Scientist: The target is a haloacid dehalogenase-like hydrolase from the Terrabacteria group, possibly one domain of it. Its sequence is: MIKLMIPGKGVVALEVLVLDFNGTLALDGNMLESVREHLRRLALLMDIHILTSDTFGTVKRQCQGLPVQVNVLSSSNHTKEKADYVLNFNPDHVVAVGNGANDQLMLEKAFLGIGVIGFEGACTSALLSSDVIVKDIEDAFGLLLKPQRLKATLRQ
The starting binder, a 68-residue minibinder, is: MRRRKTEEEVDVALQRFLARRLRSFVRGAPGVKKVTMKVEKLGDAVFRVTIESDKPGTDLIFDIDLNQ

Computed backbone of the complex, before any changes:
């Protein structure tokens, strides 16, 4: 868990990390090189959940040996399904990270929604639903691994 | 003489600046649905930012010095 004191919100305990895969952790369906090591470090702090359509099982293969849960989306409405996944936890303890239009509701419902531009870009609906926008996934991980940096970013 | 930012302070300032600029870009360009961004470090706290979108003629390129 990551604990912060945020002025106006009090003590915050971040326990669950919900991540989109394509466009967020990956470029062209392939996990970015640094992501594996960052996920191992973050798993010491949070329960990590990756949400994906994964029609060909490629995400599960790429996540073999990582301390994460891969959750395959099954409905025709991924936007709602991702948001419902966040709401299965206490959303006050959830960080959600994404870049696409179908991430907009989960980014809004989580305590902390992080919109990632990344190499594939980001949909404007996801950016507008985010509490924080970062230029790449490494910066998103940096905020979580250095929580005083996250506190400074949210202080405004 | 002004105090120069630490590396962490630069990272936070950059992140906050980019978030404000992207929100402003998106709000000022109705019809844009997807954006990409490239950030190139030119110096200690100096960055070149390129914002591109799915709509022709919306691209921006600029430099920012976060110690200014």
């Amino acid at each position: 868990m990551i604990k912060l004191m945020i002025p106006g919100k009090g003590v915050v305990a971040l326990e669950v990390l919900v991540l989109d895969f394509n466009g967020t952790l990956a470029l062209d369906g392939n996990m970015l090189e640094s992501v594996r090591e960052h996920l191992r470090r973050l798993a010491l702090l949070m329960d990590i959940h990756i949400l994906t359509s994964d029609t060909f099982g490629t995400v599960k293969r790429q996540c073999q040996g990582l301390p994460v849960q891969v959750n395959v989306l099954s409905s025709s409405n991924h936007t709602k399904e991702k948001a419902d996944y966040v709401l299965n936890f206490n959303p006050d303890h959830v960080v959600a990270v994404g870049n696409g239009a179908n991430d907009q509701l989960m980014l809004e419902k989580a305590f902390l929604g992080i919109g990632v531009i990344g190499f594939e870009g980001a949909c404007t609906s996801a950016l507008l639903s985010s509490d924080v926008i970062v230029k790449d996934i490494e910066d998103a991980f940096g905020l979580l691994l250095k929580p005083q940096r996250l506190k400074a970013t949210l202080r405004q | 003489m002004r105090r120069r930012k630490t590396e962490e302070e630069v990272d936070v300032a950059l992140q906050r600046f980019l978030a404000r600029r992207l929100r402003s870009f998106v709000r000022g360009a109705p019809g844009v649905k997807k954006v990409t961004m490239k950030v190139e470090k030119l110096g200690d706290a100096v960055f070149r930012v390129t914002i591109e979108s799915d709509k022709p003629g919306t691209d921006l390129i600029f430099d920012i010095d976060l110690n200014q």
How does it sit?

Colleague: It lies along one face of the target, using its first helix, the loop after it and the first strand. Every residue I number above 100 is the target's. On the helix, Asp11 forms a salt bridge with Arg149, Val12 packs against Arg149 and Ala152, and Gln15's side chain hydrogen-bonds to the backbone of Ile133. Further along, Leu18 rests on Lys135, Leu22 on Ile117, and Val26 on Thr124 and Leu128, while Arg23 reaches the backbone of Ser130 and Asp131. In the loop, Val32 and Lys33 hydrogen-bond to Thr124 through their own backbones, and Lys34's side chain bonds to the backbone of Glu120. Val35 then pairs backbone to backbone with Ala122. Structures and outcomes alike are computed, by a model that scores predicted interfaces; nothing is measured.

Scientist: Take Val12→Leu/Arg27→Pro/Val35→Leu, two helix swaps and one at the start of the strand. What happens?

Colleague: Predicted affinity is lower, so the starting design stays the running best. The binder shifts. Leu12 leaves Arg149 and Ala152 for Thr153, and Leu35 pairs with Thr124 instead of Ala122. Asp11 trades Arg149 for Lys135 but ends up near Asp139, and Gln15 loses its hydrogen bond. The like charges at Asp11 and Asp139 may be part of the cost, though three swaps came together.

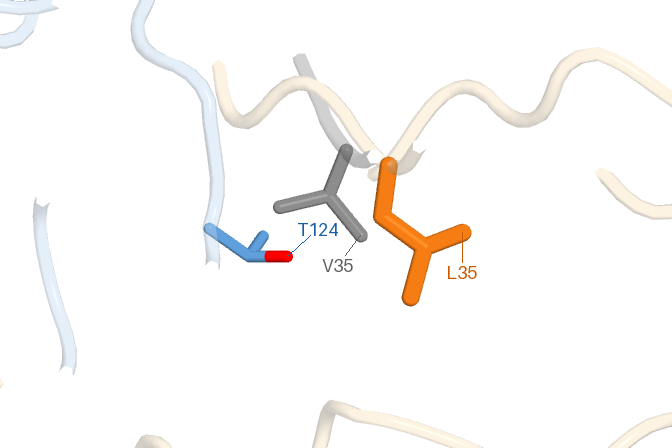
Close-up of the Val35→Leu swap near the target's Thr124, with the old side chain gray, the new one orange and the target blue. Only one of the repeated predictions is pictured each time, with dashes for its possible hydrogen bonds; the text counts only contacts that most of the models share.

Scientist: And Val10→Ile/Val12→Ala/Lys34→Ser/Ile64→Val, which trims the helix and the loop?

Colleague: The score hardly moves, so the running best stays. That is surprising, because Ala12 no longer touches Arg149 or Ala152, and Ser34 loses both the bond to Glu120's backbone and the packing on Gly121. Ile10 has no steady contact, as before, and Val64, in the third strand, only grazes the target's Leu44. The binder adopts a different pose, and the listed contacts don't explain why it scores as well.

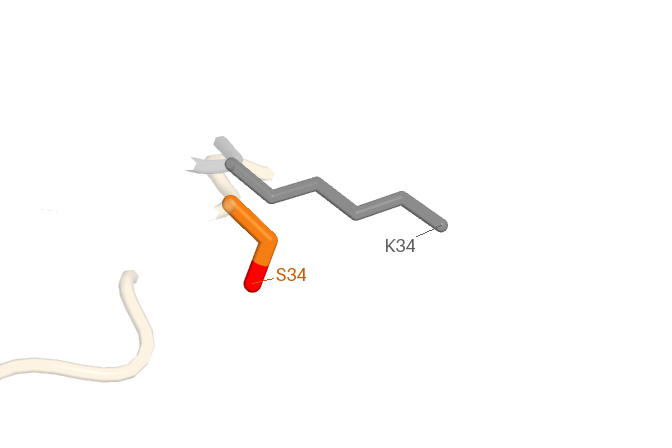
Close-up of the Lys34→Ser swap, with no target residue near enough to be drawn.

Scientist: Next, three helix positions: Leu14→Ser/Leu18→Lys/Arg23→Met.

Colleague: The predicted effect is strongly negative, and the running best is unchanged. The model finds no placement it trusts, so the new contacts can't be read. Before the swaps, Leu14 lay at the edge of Lys135, Leu18 packed on that same lysine, and Arg23 held the backbone of Ser130 and Asp131. One likely problem is Lys18, which sets a positive charge beside the positive Lys135.

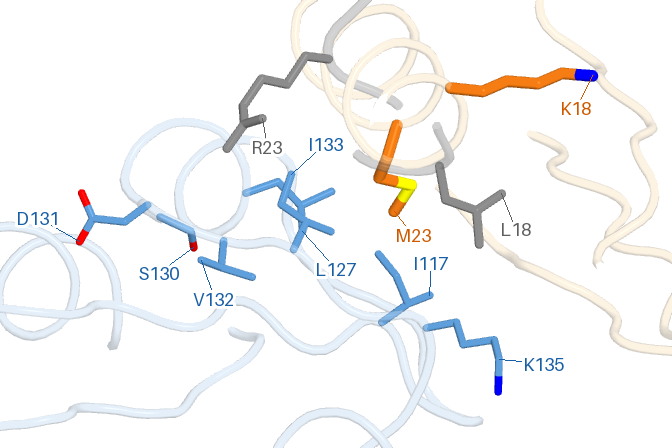
Close-up of the Arg23→Met and Leu18→Lys swaps on the earlier design's pose, with Ile117, Leu127, Ser130, Asp131, Val132, Ile133 and Lys135 of the target.

Scientist: Then Asp11→Gln/Leu22→Trp/Val26→Leu/Lys34→His?

Colleague: This variant is far inferior by the score, and nothing is carried forward. Again the pose is too uncertain to read. The old side chains gave a salt bridge to Arg149 (Asp11), packing on Ile117 (Leu22), packing on Thr124 and Leu128 (Val26), and a bond to Glu120's backbone (Lys34). Trp22 is much bulkier than leucine and may not fit against Ile117, but the group doesn't single out a culprit.

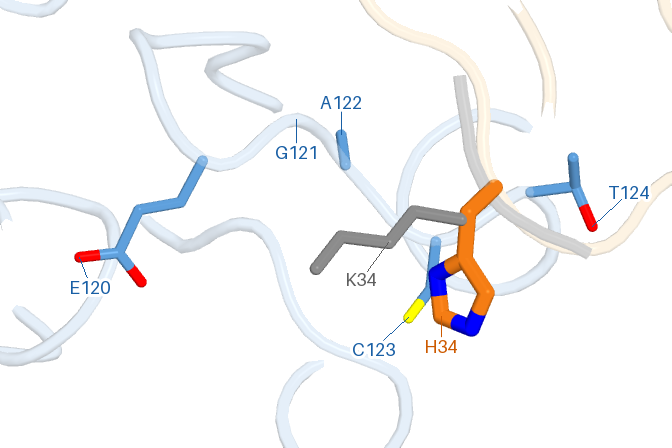
Close-up of the Lys34→His swap on the earlier design's pose, with Glu120, Gly121, Ala122, Cys123 and Thr124 of the target.

Scientist: What if Lys34→His comes instead with Gln15→Asn/Leu22→Val?

Colleague: Predicted affinity is higher, and all three swaps enter the running best. His34 keeps the side-chain bond to Glu120's backbone and the packing on Gly121, and now also covers Ala122 and Cys123. Its flat aromatic ring probably suits that stretch. The smaller Val22 still packs on Ile117, and Leu14 now rests on Lys135. Asn15 gives up the bond to Ile133, touching it and Asp139 only lightly. The gain belongs to the trio, not to any one swap.

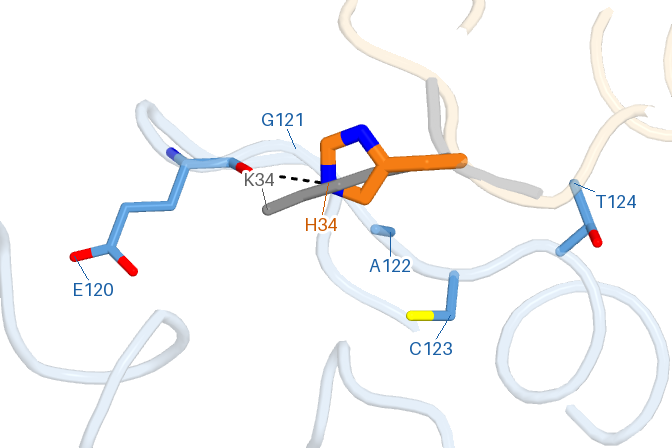
Close-up of the Lys34→His swap, with Glu120, Gly121, Ala122, Cys123 and Thr124 of the target.

Scientist: From there, Leu14→Ile/Val26→Ile/Val32→Ala: two in the helix, one in the loop.

Colleague: By the score it falls far below the running best, which stays put. Ile26 actually adds Leu127 to its packing on Thr124 and Leu128, and Ala32 keeps the backbone bond to Thr124. Ile14, however, loses Lys135. Arg27 also comes off Leu128, and His34 off Cys123. The lost grip on Lys135 is a reasonable suspect, not a proven one.

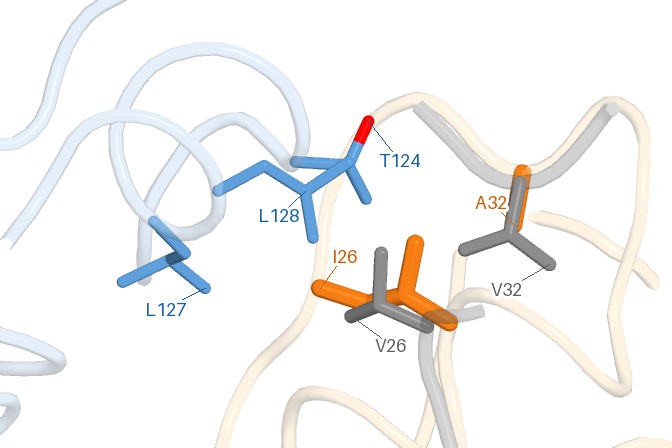
Close-up of the Val26→Ile and Val32→Ala swaps, with Thr124, Leu127 and Leu128 of the target.

Scientist: How about larger and more polar side chains: Asp11→Tyr/Val12→Phe/Leu14→Tyr/Val35→Gln?

Colleague: The predicted effect is heavily negative, so the running best holds. No reliable pose emerges. What is put at risk is Asp11's salt bridge with Arg149, Val12's packing on Arg149 and Ala152, Leu14's on Lys135, and the pairing of Val35 with Ala122. Three bulky aromatics close together on the helix may simply be too large for this contact.

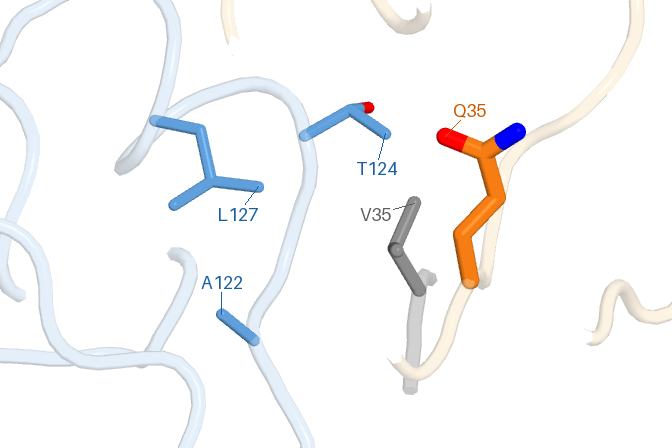
Close-up of the Val35→Gln swap on the earlier design's pose, with Ala122, Thr124 and Leu127 of the target.

Scientist: Try Leu14→Ile/Val32→Ala again, now with Asn67→Gln near the tail.

Colleague: Predicted affinity is much lower, and the running best is kept. The model can't place this binder with confidence. Position 67 had no steady contact beforehand, whereas Leu14 packed on Lys135 and Val32's backbone bonded to Thr124. Leucine and isoleucine are equally greasy, so polarity can't explain the drop, and the contacts don't settle it.

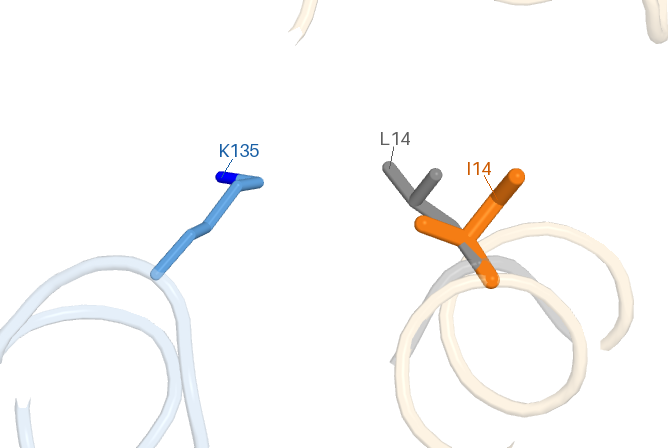
Close-up of the Leu14→Ile swap, with Lys135 of the target.

Scientist: Does Val32→Ala fare differently beside Ala13→Glu in the helix?

Colleague: No, this variant is also far inferior by the score, and neither swap is kept. Glu13 finds no partner, just as Ala13 had none. Ala32 loses the backbone bond to Thr124, Asp11 no longer packs on Arg149, and Arg27 and His34 let go of Leu128 and Cys123. A charged side chain with no partner offers little, which may contribute.

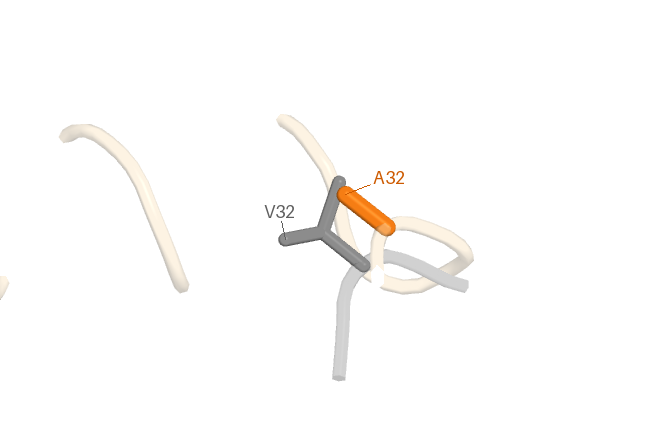
Close-up of the Val32→Ala swap, with no target residue near enough to be drawn.

Scientist: Consider Glu8→Lys/His34→Tyr/Val39→Lys, just before the helix, in the loop and in the strand.

Colleague: The score drops sharply, leaving the running best as it was. The pose can't be trusted. In the running best, Glu8 makes a salt bridge with Arg149, His34 bonds to Glu120's backbone, and Val39 packs on Lys135. Both new lysines would face positive target residues, so repulsion is a likely part of the loss.

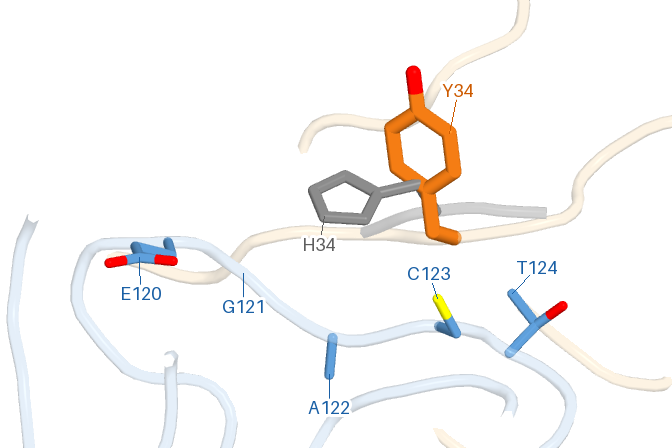
Close-up of the His34→Tyr swap on the earlier design's pose, with Glu120, Gly121, Ala122, Cys123 and Thr124 of the target.

Scientist: And Val26→Ile/Val32→Ala as a pair, with Leu14 left alone?

Colleague: This one is superior by the score, and both swaps join the running best. Ile26, slightly larger than valine, reaches Leu127 as well as Thr124 and Leu128, and Ala32 keeps its backbone bond to Thr124. Arg16 is no longer close to the like-charged Arg155, though Arg27 and His34 give up Leu128 and Cys123. The comparison is telling: adding only Leu14→Ile to this same pair gave the steep loss seen earlier, so here that swap is what does the harm.

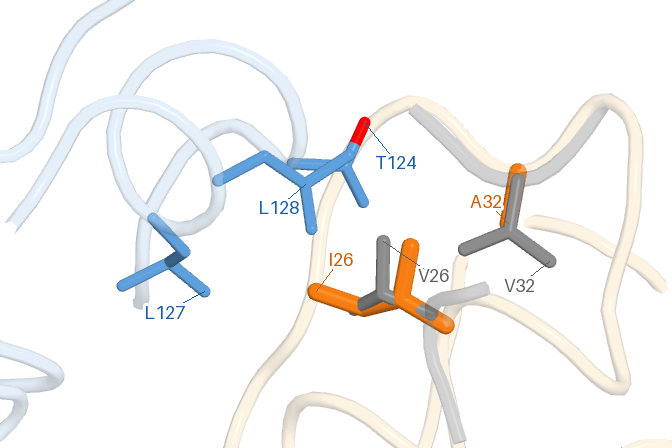
Close-up of the Val26→Ile and Val32→Ala swaps, with Thr124, Leu127 and Leu128 of the target.

Scientist: Now Lys5→Leu/Val10→Ile/Asp11→Pro/Ala13→Glu, around the start of the helix.

Colleague: The predicted effect is positive, and all four become part of the running best. Pro11 loses the salt bridge with Arg149 but packs on it. Glu13 now pairs with Arg155, a natural match of opposite charges. Asn15 improves too, packing on Val134 and bonding to Asp139 and to the backbone of Lys135. Leu5 and Ile10 touch nothing steadily, and the four can't be ranked.

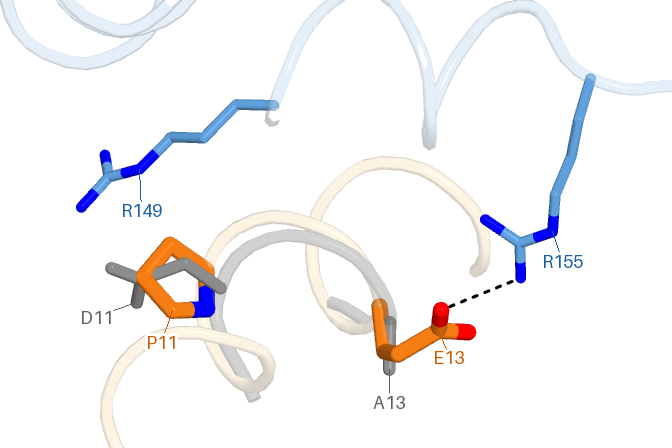
Close-up of the Asp11→Pro and Ala13→Glu swaps, with Arg149 and Arg155 of the target.

Scientist: What about two neighboring aromatics, His34→Phe/Val35→Phe?

Colleague: Predicted affinity falls a long way, and the running best remains. The binder lands differently: Phe34 packs on Val134, Asp139, Leu143 and Arg149, while Phe35 pairs with Ile133 rather than Ala122. There is plenty of contact, but His34's bond to Glu120's backbone is gone, and phenylalanine's side chain has no polar group to replace it.

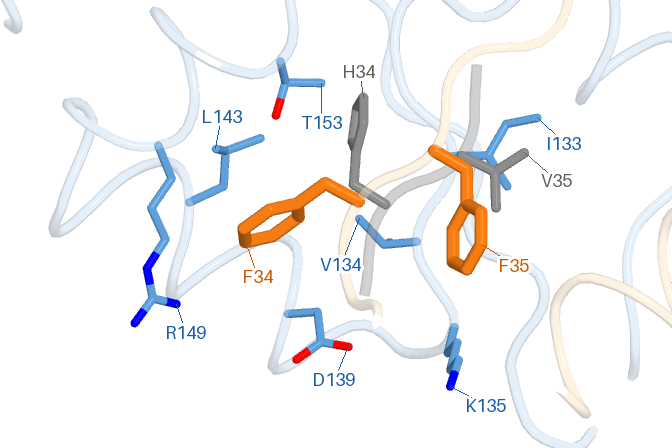
Close-up of the His34→Phe and Val35→Phe swaps, with Ile133, Val134, Lys135, Asp139, Leu143, Arg149 and Thr153 of the target.

Scientist: Arg16→Lys/Ile26→Met looks milder, since the charge and the greasy character are kept.

Colleague: Even so, it is far inferior by the score, and the running best doesn't change. Arg16's side chain had bonded to the backbone of Ala152 and Thr153, and Ile26 had packed on Thr124, Leu127 and Leu128. Neither replacement holds a steady contact. The binder shifts, and Glu8, Pro11 and Val12 lose their hold around Arg149 and Ala152. Similar charge and polarity are evidently not enough, but the pair can't be separated.

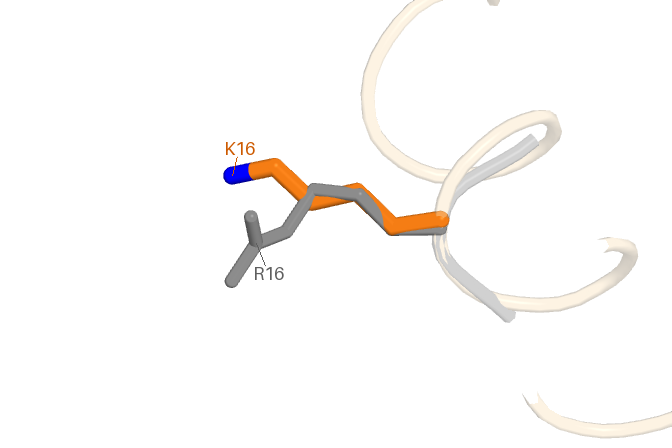
Close-up of the Arg16→Lys swap, with no target residue near enough to be drawn.

Scientist: Then Arg23→Tyr/Ile26→Val/Thr36→Val?

Colleague: The variant scores lower, a plain loss rather than a collapse, and is set aside. Tyr23 packs on Leu128 and Ile133 and bonds to Ser130's backbone, but no longer to Asp131's. Val26 gives up Leu127, which Val35 picks up, and position 36 grazes Ile117 and Gly121 as before. Losing arginine's positive charge near the acidic Asp131 may matter.

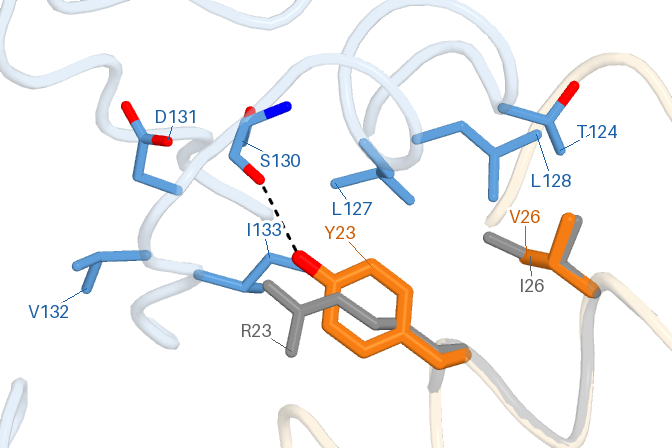
Close-up of the Arg23→Tyr and Ile26→Val swaps, with Thr124, Leu127, Leu128, Ser130, Asp131, Val132 and Ile133 of the target.

Scientist: And Arg23→Phe/Lys33→Ser, in the helix and the loop?

Colleague: The predicted effect is severely negative, and the running best stands. No dependable pose comes out. Arg23 had bonded to Asp131's backbone and packed on Ile133, and Lys33 had paired with Thr124 backbone to backbone. Phe23, like Tyr23, lacks the positive charge, which again may count against it.

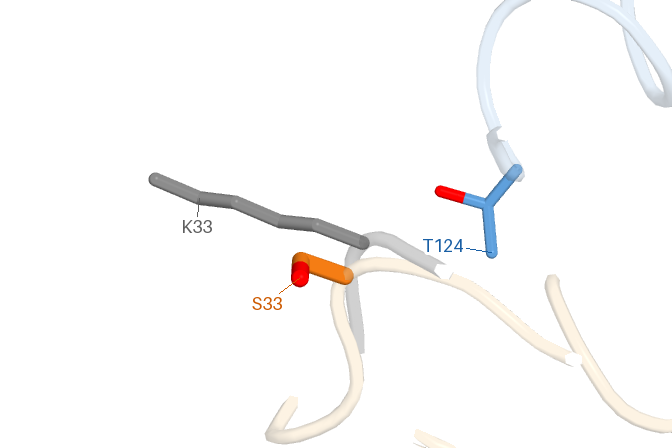
Close-up of the Lys33→Ser swap on the earlier design's pose, with Thr124 of the target.

Scientist: Finally, Glu8→Tyr/Asn15→Ile/Ala32→Ser/Val35→Thr.

Colleague: Predicted affinity is far lower, and none of the four is kept. The placement is unreliable. At stake were Glu8's salt bridge with Arg149, Asn15's bonds to Asp139 and Lys135's backbone, and the backbone bonds of Ala32 to Thr124 and Val35 to Ala122. Ile15 has no polar side-chain group to replace asparagine's bonds, a plausible part of the loss.

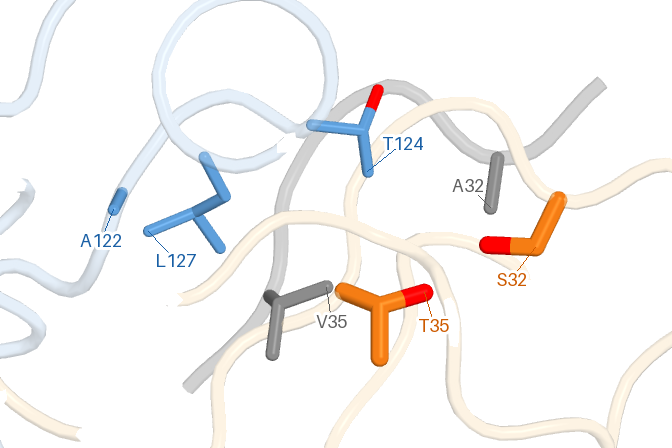
Close-up of the Val35→Thr and Ala32→Ser swaps on the earlier design's pose, with Ala122, Thr124 and Leu127 of the target.

Scientist: So which design comes out on top?

Colleague: The one carrying the Lys5→Leu/Val10→Ile/Asp11→Pro/Ala13→Glu swaps on top of the earlier gains. It is predicted to bind far better than the start, with a confident modelled interface. Its sequence is: MRRRLTEEEIPVELNRFLARRVRSFIRGAPGAKHVTMKVEKLGDAVFRVTIESDKPGTDLIFDIDLNQ

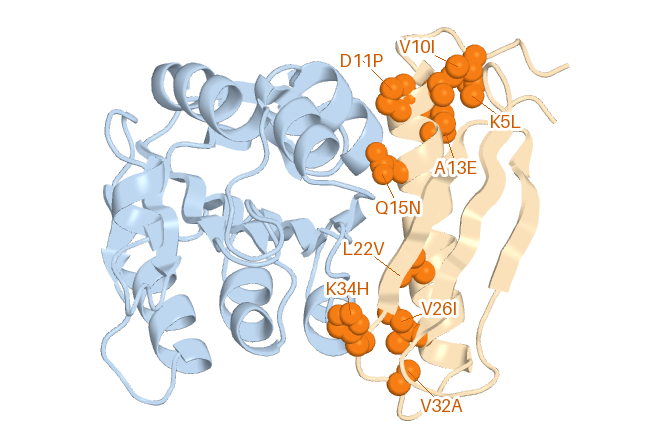
The whole final complex, with the target pale blue, the binder pale orange and the side chains that differ from the start as orange spheres.

Scientist: What does this target want from a binder?

Colleague: The predictions favor matching its charges. Glu8 and Glu13 suit Arg149 and Arg155, though Glu13 helped only in the variant where it found its partner. Arg23 suits the stretch by Asp131; Met, Tyr and Phe there all sat in losing groups. Asn15 serves Asp139 and the backbone of Lys135. Avoid extra positive charge facing Lys135 or Arg149.

For packing, keep Leu14: changing it to isoleucine is the one loss a direct comparison isolates. Leu18 belongs on Lys135, a compact Val22 on Ile117, and Ile26 on Thr124, Leu127 and Leu128. Val12 should stay small, since Leu and Phe came with losses and Ala with no change.

At the loop and strand, His34 is favored over Tyr or Phe, though it also appeared in one losing group. Keep the backbone pairing of Lys33 with Thr124 and Val35 with Ala122; every swap at 35 sat in a losing group. Most of these lessons come from swaps made together, so treat them as leads, not rules.